The binder covered a surface with two parts: an exposed β-strand edge, whose backbone was free to pair with another strand, and a neighbouring patch of helices bearing both hydrophobic and polar side chains. This surface belonged to a FeoA family protein from Bacillota, and the binder was a 66-residue minibinder. The structures and binding effects described here, however plausible, were computed rather than measured.

Target sequence: MFMSELKRGDRATVKHIASELIRAQAIRFGISEGSEVSVEEVLPAGPVILRRGTMQYAIGRNLAQQIQVESRMREKKHA

Starting binder: SSAEERGLEIDNDGNFIVVIKSPERMKETAKFAEEQAKIYREKGLSPSIAEAYETAAEVLEELIRQ

Predicted starting complex, target first:
């Protein structure tokens, strides 16, 4: 699945970034294949707000559509 | 570079990443992005890059309001 498909509260692992240019840009900010991220918020315009460790990022929708992720199960609350 | 210091990267296809920093730094980056979008639009340059700058500025302004 792609990063653009994640929802607030989801956790995911970055699996593949096909574009060499995009991969190089993401690496500069500390996001690479194998990085674990959580979604803080998805803005109405489409950008995804991520957290990785102590760092927070806004990822444009177009870029998020090109980053493959593996969604991790979100912990469910039981009553 | 100035873009790296602001924590904003935009490519030729209009993709962007913004590192979320202090509100003061985000205000500076939002102003820069707005100015760049104007330049691209006024010069008839890439619409994708102009849109990316506009969207990045909107995101930063929204985050500042929170």
């Amino acid at each position: 699945m792609f990063m653009s498909e994640l929802k607030r509260g989801d956790r995911a692992t970055v699996k593949h970034i096909a574009s060499e240019l995009i991969r190089a840009q993401a690496i500069r900010f500390g996001i690479s294949e194998g990085s674990e991220v959580s979604v803080e918020e998805v803005l109405p315009a489409g950008p995804v707000i991520l957290r990785r460790g102590t760092m927070q990022y806004a990822i444009g929708r177009n870029l998020a559509q090109q980053i493959q992720v593996e969604s991790r199960m979100r912990e469910k609350k039981h009553a | 570079s100035s873009a790296e210091e602001r924590g904003l990267e935009i490519d030729n296809d209009g993709n962007f990443i913004v590192v979320i920093k202090s509100p003061e730094r985000m205000k500076e980056t939002a102003k820069f992005a707005e100015e760049q979008a104007k330049i691209y639009r006024e010069k008839g340059l890439s619409p994708s890059i102009a849109e990316a700058y506009e969207t990045a500025a909107e995101v930063l302004e929204e985050l500042i309001r929170q």

In the starting model, binder Phe16, Val18 and Ile20 made backbone hydrogen bonds with target Gly60, Ala58 and Gln56, respectively. Between them, binder Ile17 and Val19 both lay against target Phe29. Binder Glu9 formed a salt bridge with target Arg28, and binder Asn15 hydrogen-bonded to a target helix. Each mutant was made from the best binder so far, the incumbent, and compared with it.

According to the structural model, p.Asp11Pro with p.Val59Leu greatly decreased binding. Binder Asp11, in the first strand, had only grazed target Ile22 and Gln25, while binder Val59, in the third helix, had rested on target Leu43 and Pro47. The mutant could not be placed reliably on the target. Proline lacks a backbone NH and may have disrupted the strand, but its effect could not be separated from that of the leucine.

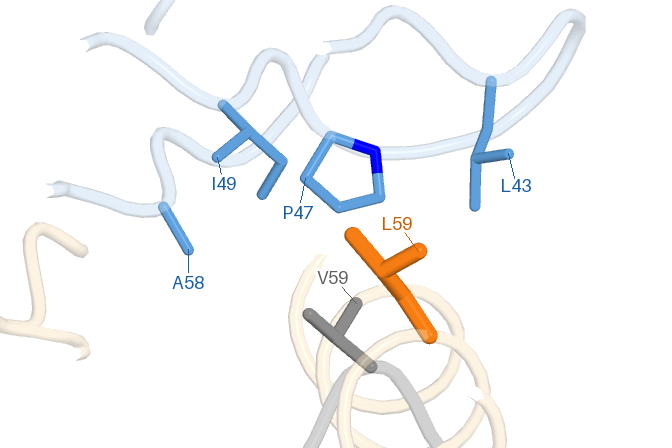
The p.Val59Leu replacement beside target Leu43, Pro47 and Ile49, with the old side chain gray, the new one orange and target residues blue. Each close-up shows one of several predicted models, with close polar atoms joined by dashes; the discussion ignores those that don't recur across predictions.

The p.Ile20Leu mutant was predicted to be better able to bind the target, and became the incumbent. In the loop after the binder's second strand, leucine kept the backbone hydrogen bond to target Gln56 and the packing against target Gln56 and Tyr57. Nearby, binder Val18 gained contact with target Ala58. Moving the side-chain branch one carbon outward may have let this stretch settle more comfortably.

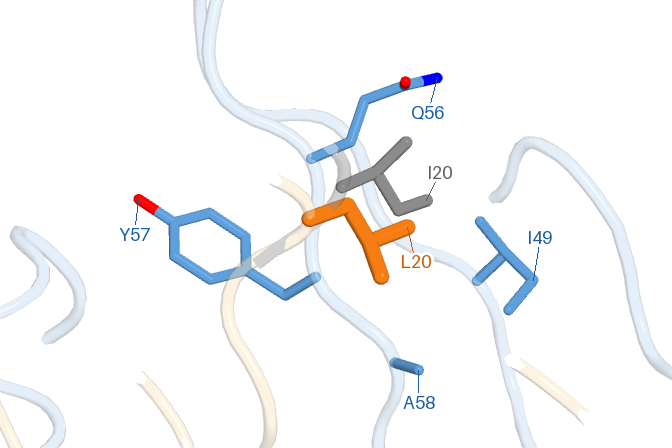
The p.Ile20Leu replacement among target Ile49, Gln56, Tyr57 and Ala58.

Introducing p.Glu9Gln and p.Asn15Tyr gave a decline in predicted binding, and neither was kept. Binder Glu9, in the first strand, by now touched only target Gln25, and glutamine added target Phe29. In the second strand, binder Asn15 had hydrogen-bonded to target Asn62, Gln66 and the backbone of Leu63, whereas tyrosine merely lay against them. Losing those bonds was a likely cost, although neither replacement was tested alone.

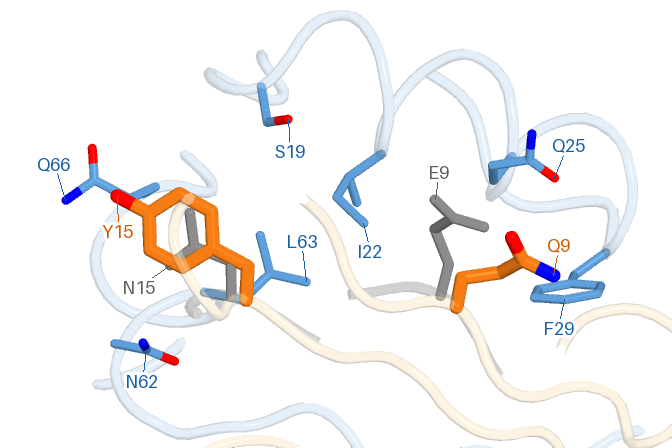
The p.Asn15Tyr and p.Glu9Gln replacements with target Gln25, Phe29, Asn62, Leu63 and Gln66.

It seemed that p.Val19Phe with p.Leu20Trp left the computed affinity far lower. Binder Val19 had fitted against target Phe29 and Tyr57, and binder Leu20 against target Gln56 and Tyr57. No convincing complex emerged with the two aromatic side chains, either of which may have been too bulky to let the strands pair.

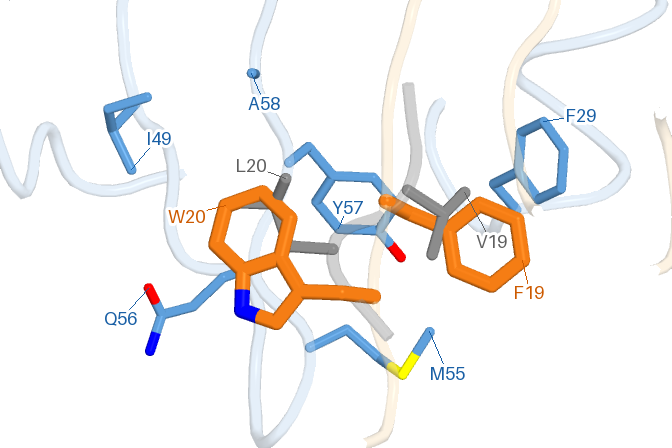
The p.Leu20Trp and p.Val19Phe replacements near target Phe29, Gln56 and Tyr57.

In the model, p.Leu20Gly sharply decreased binding and left the binder's position uncertain. Glycine could in principle have made leucine's backbone hydrogen bond, but it had no side chain to set against target Gln56 and Tyr57. This single replacement suggested that the loop needed side-chain packing, a less flexible backbone, or both.

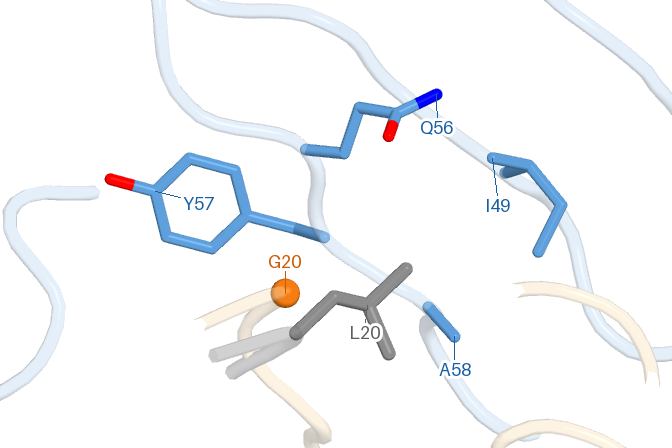
The p.Leu20Gly replacement beside target Ile49, Gln56, Tyr57 and Ala58.

The mutant carrying p.Asp13Asn and p.Leu20Asp was expected to be much less able to bind, and yielded no trustworthy complex. Binder Asp13, in a loop, had made only glancing contact with target Asn62. Suspicion therefore fell more on binder position 20, where a carboxylate, costly to remove from water, replaced the hydrocarbon that had covered target Gln56 and Tyr57.

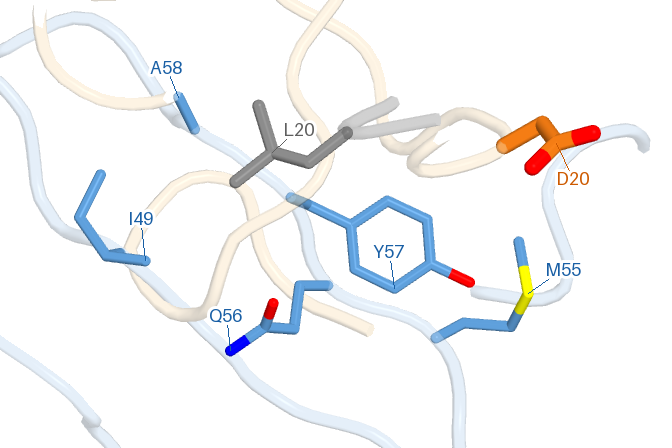
The p.Leu20Asp replacement, laid onto the incumbent's pose, near target Met55, Gln56 and Tyr57.

Introducing p.Val18Ala and p.Leu20Lys brought a steep decline in modelled binding, with no dependable bound arrangement. Alanine shortened the binder side chain that had met target Ala58, and lysine put a charge where leucine had lain on target Gln56 and Tyr57. Either could have weakened the packing around the paired strands. The incumbent still carried p.Ile20Leu alone.

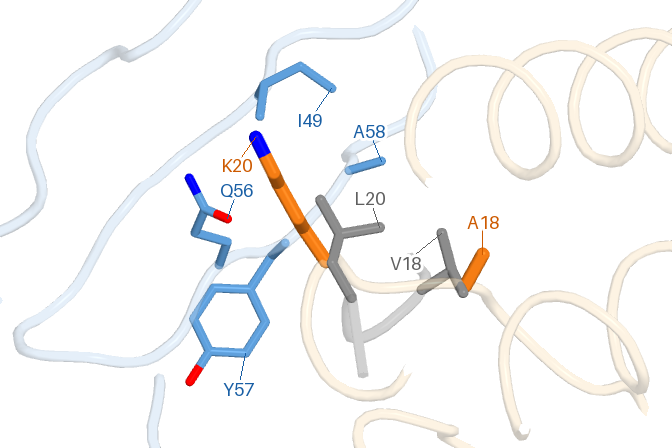
The p.Leu20Lys and p.Val18Ala replacements, laid onto the incumbent's pose, with target Gln56, Tyr57 and Ala58.

It appeared that p.Glu9Asp left predicted affinity higher, and this mutant became the incumbent. Where glutamate had simply leaned on target Gln25, aspartate hydrogen-bonded to it through both backbone and side chain, touched target Phe29 and formed a salt bridge with target Arg28. Binder Asn15 and Ile17 gained contact with target Ile22 and Gln25, respectively, though binder Val18 lost its packing against target Ala58. The shorter side chain probably held the same charge in a better position against the target helix.

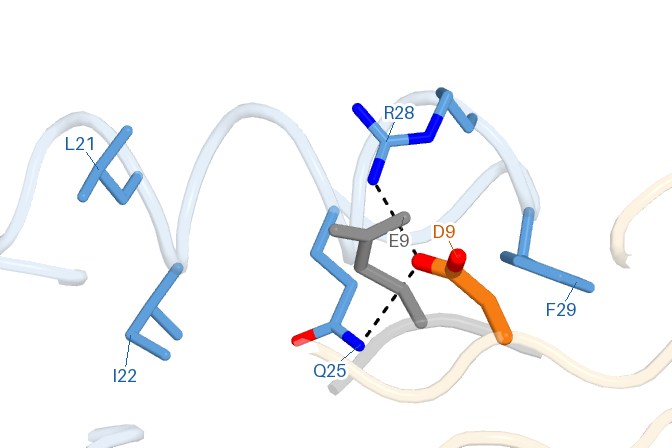
The p.Glu9Asp replacement facing target Gln25, Arg28 and Phe29.

According to the model, p.Val18Ile with p.Val19Lys increased binding, and both were carried forward. Binder Ile18 kept the backbone hydrogen bond to target Ala58 and restored packing there. Binder Lys19 retained valine's contacts with target Phe29 and Tyr57 and also reached target Met55, presumably because much of a lysine is flexible hydrocarbon. Binder Ile17 lost touch with target Leu63. The benefit could have come from either replacement or both.

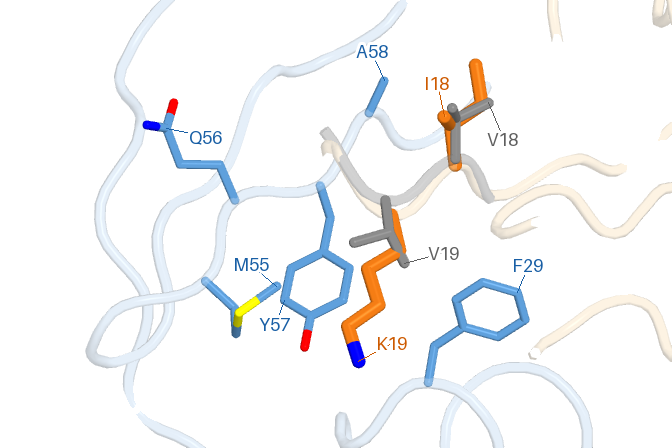
The p.Val19Lys and p.Val18Ile replacements against target Phe29, Met55, Tyr57 and Ala58.

The p.Arg6Pro mutant was predicted to be less able to bind, and was set aside. Arg6, in the binder's first helix, had made no lasting contact with the target. Proline brushed target Phe29, and binder Ile17 regained target Leu63, so the contacts did not explain the decline. Proline may instead have disturbed the helix.

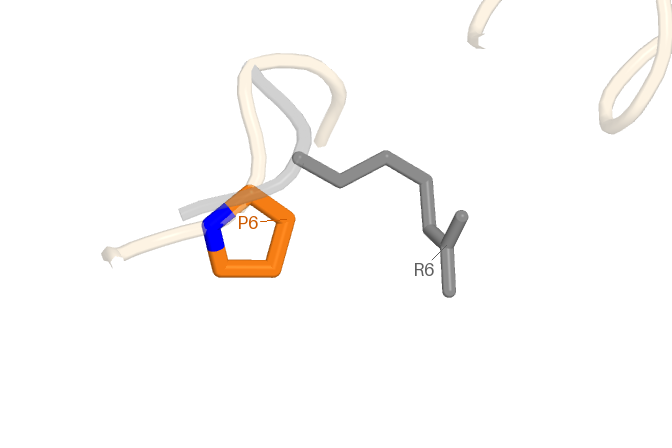
The p.Arg6Pro replacement, with no target residue close enough to be drawn.

Introducing p.Ile17Asp produced a large fall in computed binding, and the binder no longer had a well-defined place on the target. Ile17, in the middle of the binder's second strand, had nestled against target Gln25, Phe29 and Ile59. This largely hydrophobic site was probably a poor home for a negative charge.

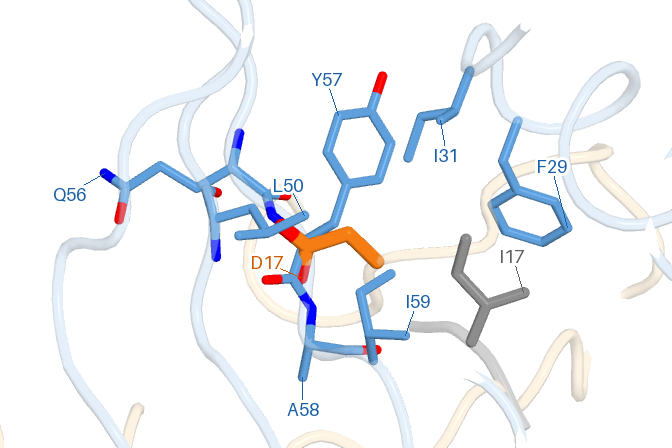
The p.Ile17Asp replacement, laid onto the incumbent's pose, near target Phe29, Tyr57 and Ile59.

It seemed that p.Asp9His with p.Ile10Asn left modelled affinity much lower, without a credible complex to inspect. Histidine removed the carboxylate that had engaged target Gln25 and Arg28. Binder Ile10 had scarcely met target Gln25, but exchanging a hydrophobic, strand-favouring residue for asparagine may have weakened the binder's own fold. The two effects could not be told apart.

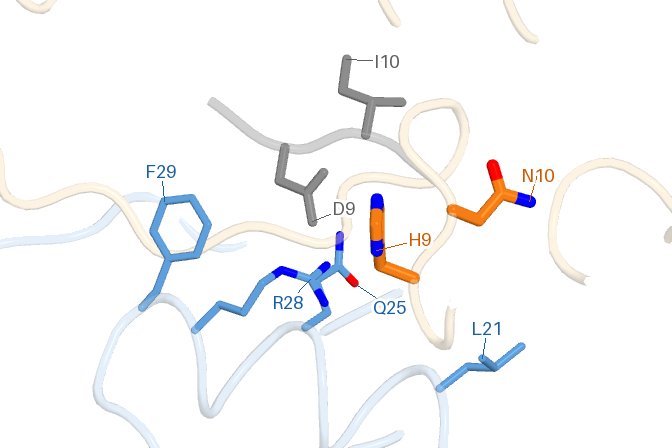
The p.Asp9His and p.Ile10Asn replacements, laid onto the incumbent's pose, beside target Gln25, Arg28 and Phe29.

In the structural model, p.Asp9Trp with p.Glu62Leu left binding about the same, so the incumbent stayed. Tryptophan lay against target Gln25 and Phe29 but gave up aspartate's hydrogen bonds and salt bridge, and binder Glu4 paired with target Arg28 instead. In the third helix, binder Leu62 settled against target Leu43, which glutamate had hardly reached. Gains and losses may have cancelled.

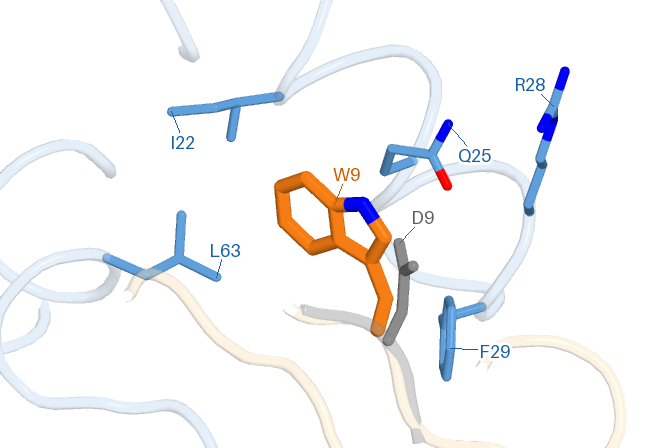
The p.Asp9Trp replacement near target Ile22, Gln25, Arg28 and Phe29.

The mutant combining p.Ile18Val and p.Lys19Phe was predicted to be far less able to bind, and could not be positioned with confidence. Valine at binder position 18, opposite target Ala58, had served in earlier incumbents. Phenylalanine was thus the likelier cause, its rigid ring perhaps fitting poorly where lysine had lain among target Phe29, Met55 and Tyr57. Both mutants with binder Phe19 fared badly, though neither isolated it.

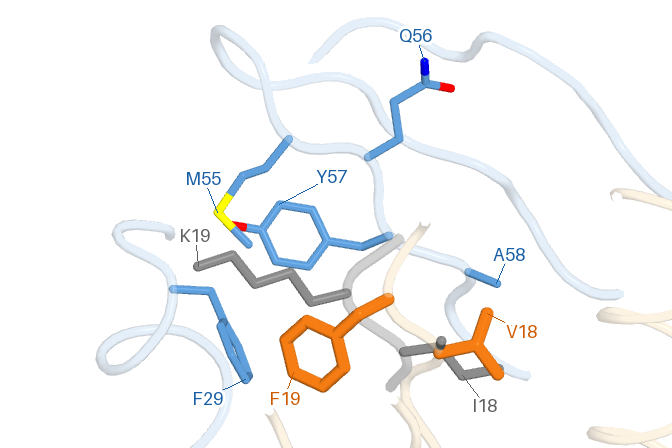
The p.Lys19Phe and p.Ile18Val replacements with target Phe29, Met55, Tyr57 and Ala58.

Introducing p.Asp11Thr led to a decline in expected binding, and aspartate was retained. Binder Asp11 had skimmed target Ile22 and Gln25, and threonine skimmed only the latter. Binder Asn15 meanwhile traded its hydrogen bond to target Asn62 for simple packing. That indirect loss may explain why so peripheral a replacement mattered.

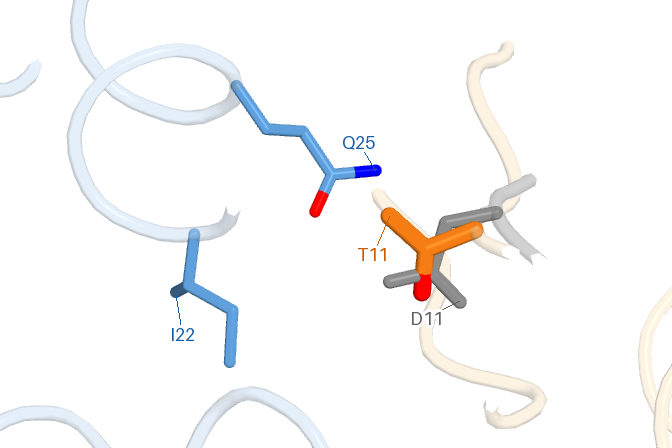
The p.Asp11Thr replacement beside target Ile22 and Gln25.

It appeared that p.Asp9Thr with p.Ile49Val left predicted affinity higher, and both were kept. Of aspartate's contacts, threonine preserved only the packing against target Gln25. However, binder Glu4 took over the salt bridge to target Arg28, binder Asp11 closed in on target Ile22, and binder Ile17 shifted from target Gln25 to Ala26. Binder position 49, in the third helix, had no consistent target contact before or after. The interface may have resettled favourably, but neither replacement could be credited alone.

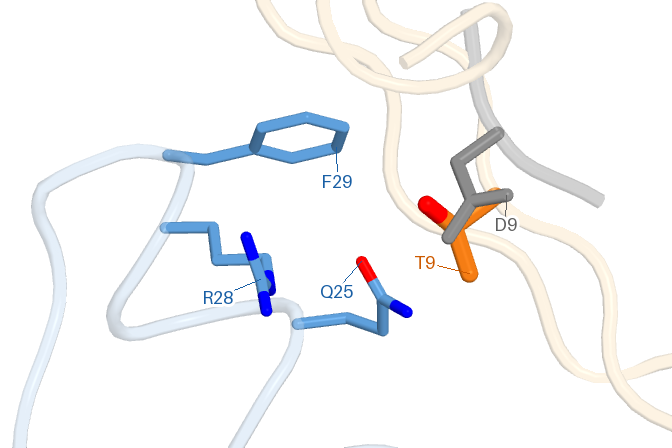
The p.Asp9Thr replacement with target Gln25, Arg28 and Phe29.

That mutant was the best design overall and was predicted to bind far better than the starting binder. Its net replacements were p.Glu9Thr, p.Val18Ile, p.Val19Lys, p.Ile20Leu and p.Ile49Val.

Final binder: SSAEERGLTIDNDGNFIIKLKSPERMKETAKFAEEQAKIYREKGLSPSVAEAYETAAEVLEELIRQ

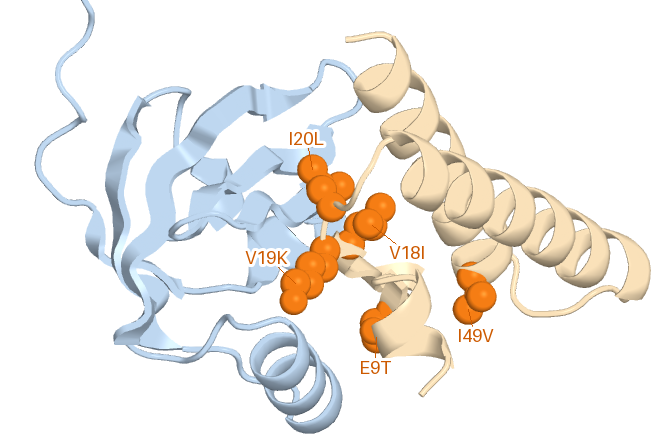
The whole final complex, with the target pale blue, the binder pale orange and side chains that differ from the start as orange spheres.

For this target, the predictions favoured a binder strand paired through positions 16, 18 and 20 with the backbone of target Gly60, Ala58 and Gln56. Along it, they favoured asparagine at 15 to hydrogen-bond with target Asn62, Leu63 and Gln66, and a hydrophobic isoleucine at 17 against target Phe29 and Ile59. Isoleucine at binder position 18 and a long, flexible lysine at 19 were preferred as a pair, followed by leucine at 20 against target Gln56 and Tyr57. Binder Val59 and Leu63 added hydrophobic cover over target Leu43, Pro47 and Ile49.

Binder position 9 accepted quite different side chains against target Gln25, and the leading designs all offered target Arg28 a carboxylate, from either binder position 9 or 4. The predictions disfavoured aspartate at binder position 17, glycine at 20, proline at 6 and threonine at 11. Less certainly, because these came in pairs, they argued against charge or a bulky ring at 20, phenylalanine at 19, tyrosine at 15, and poor strand formers at 10 and 11.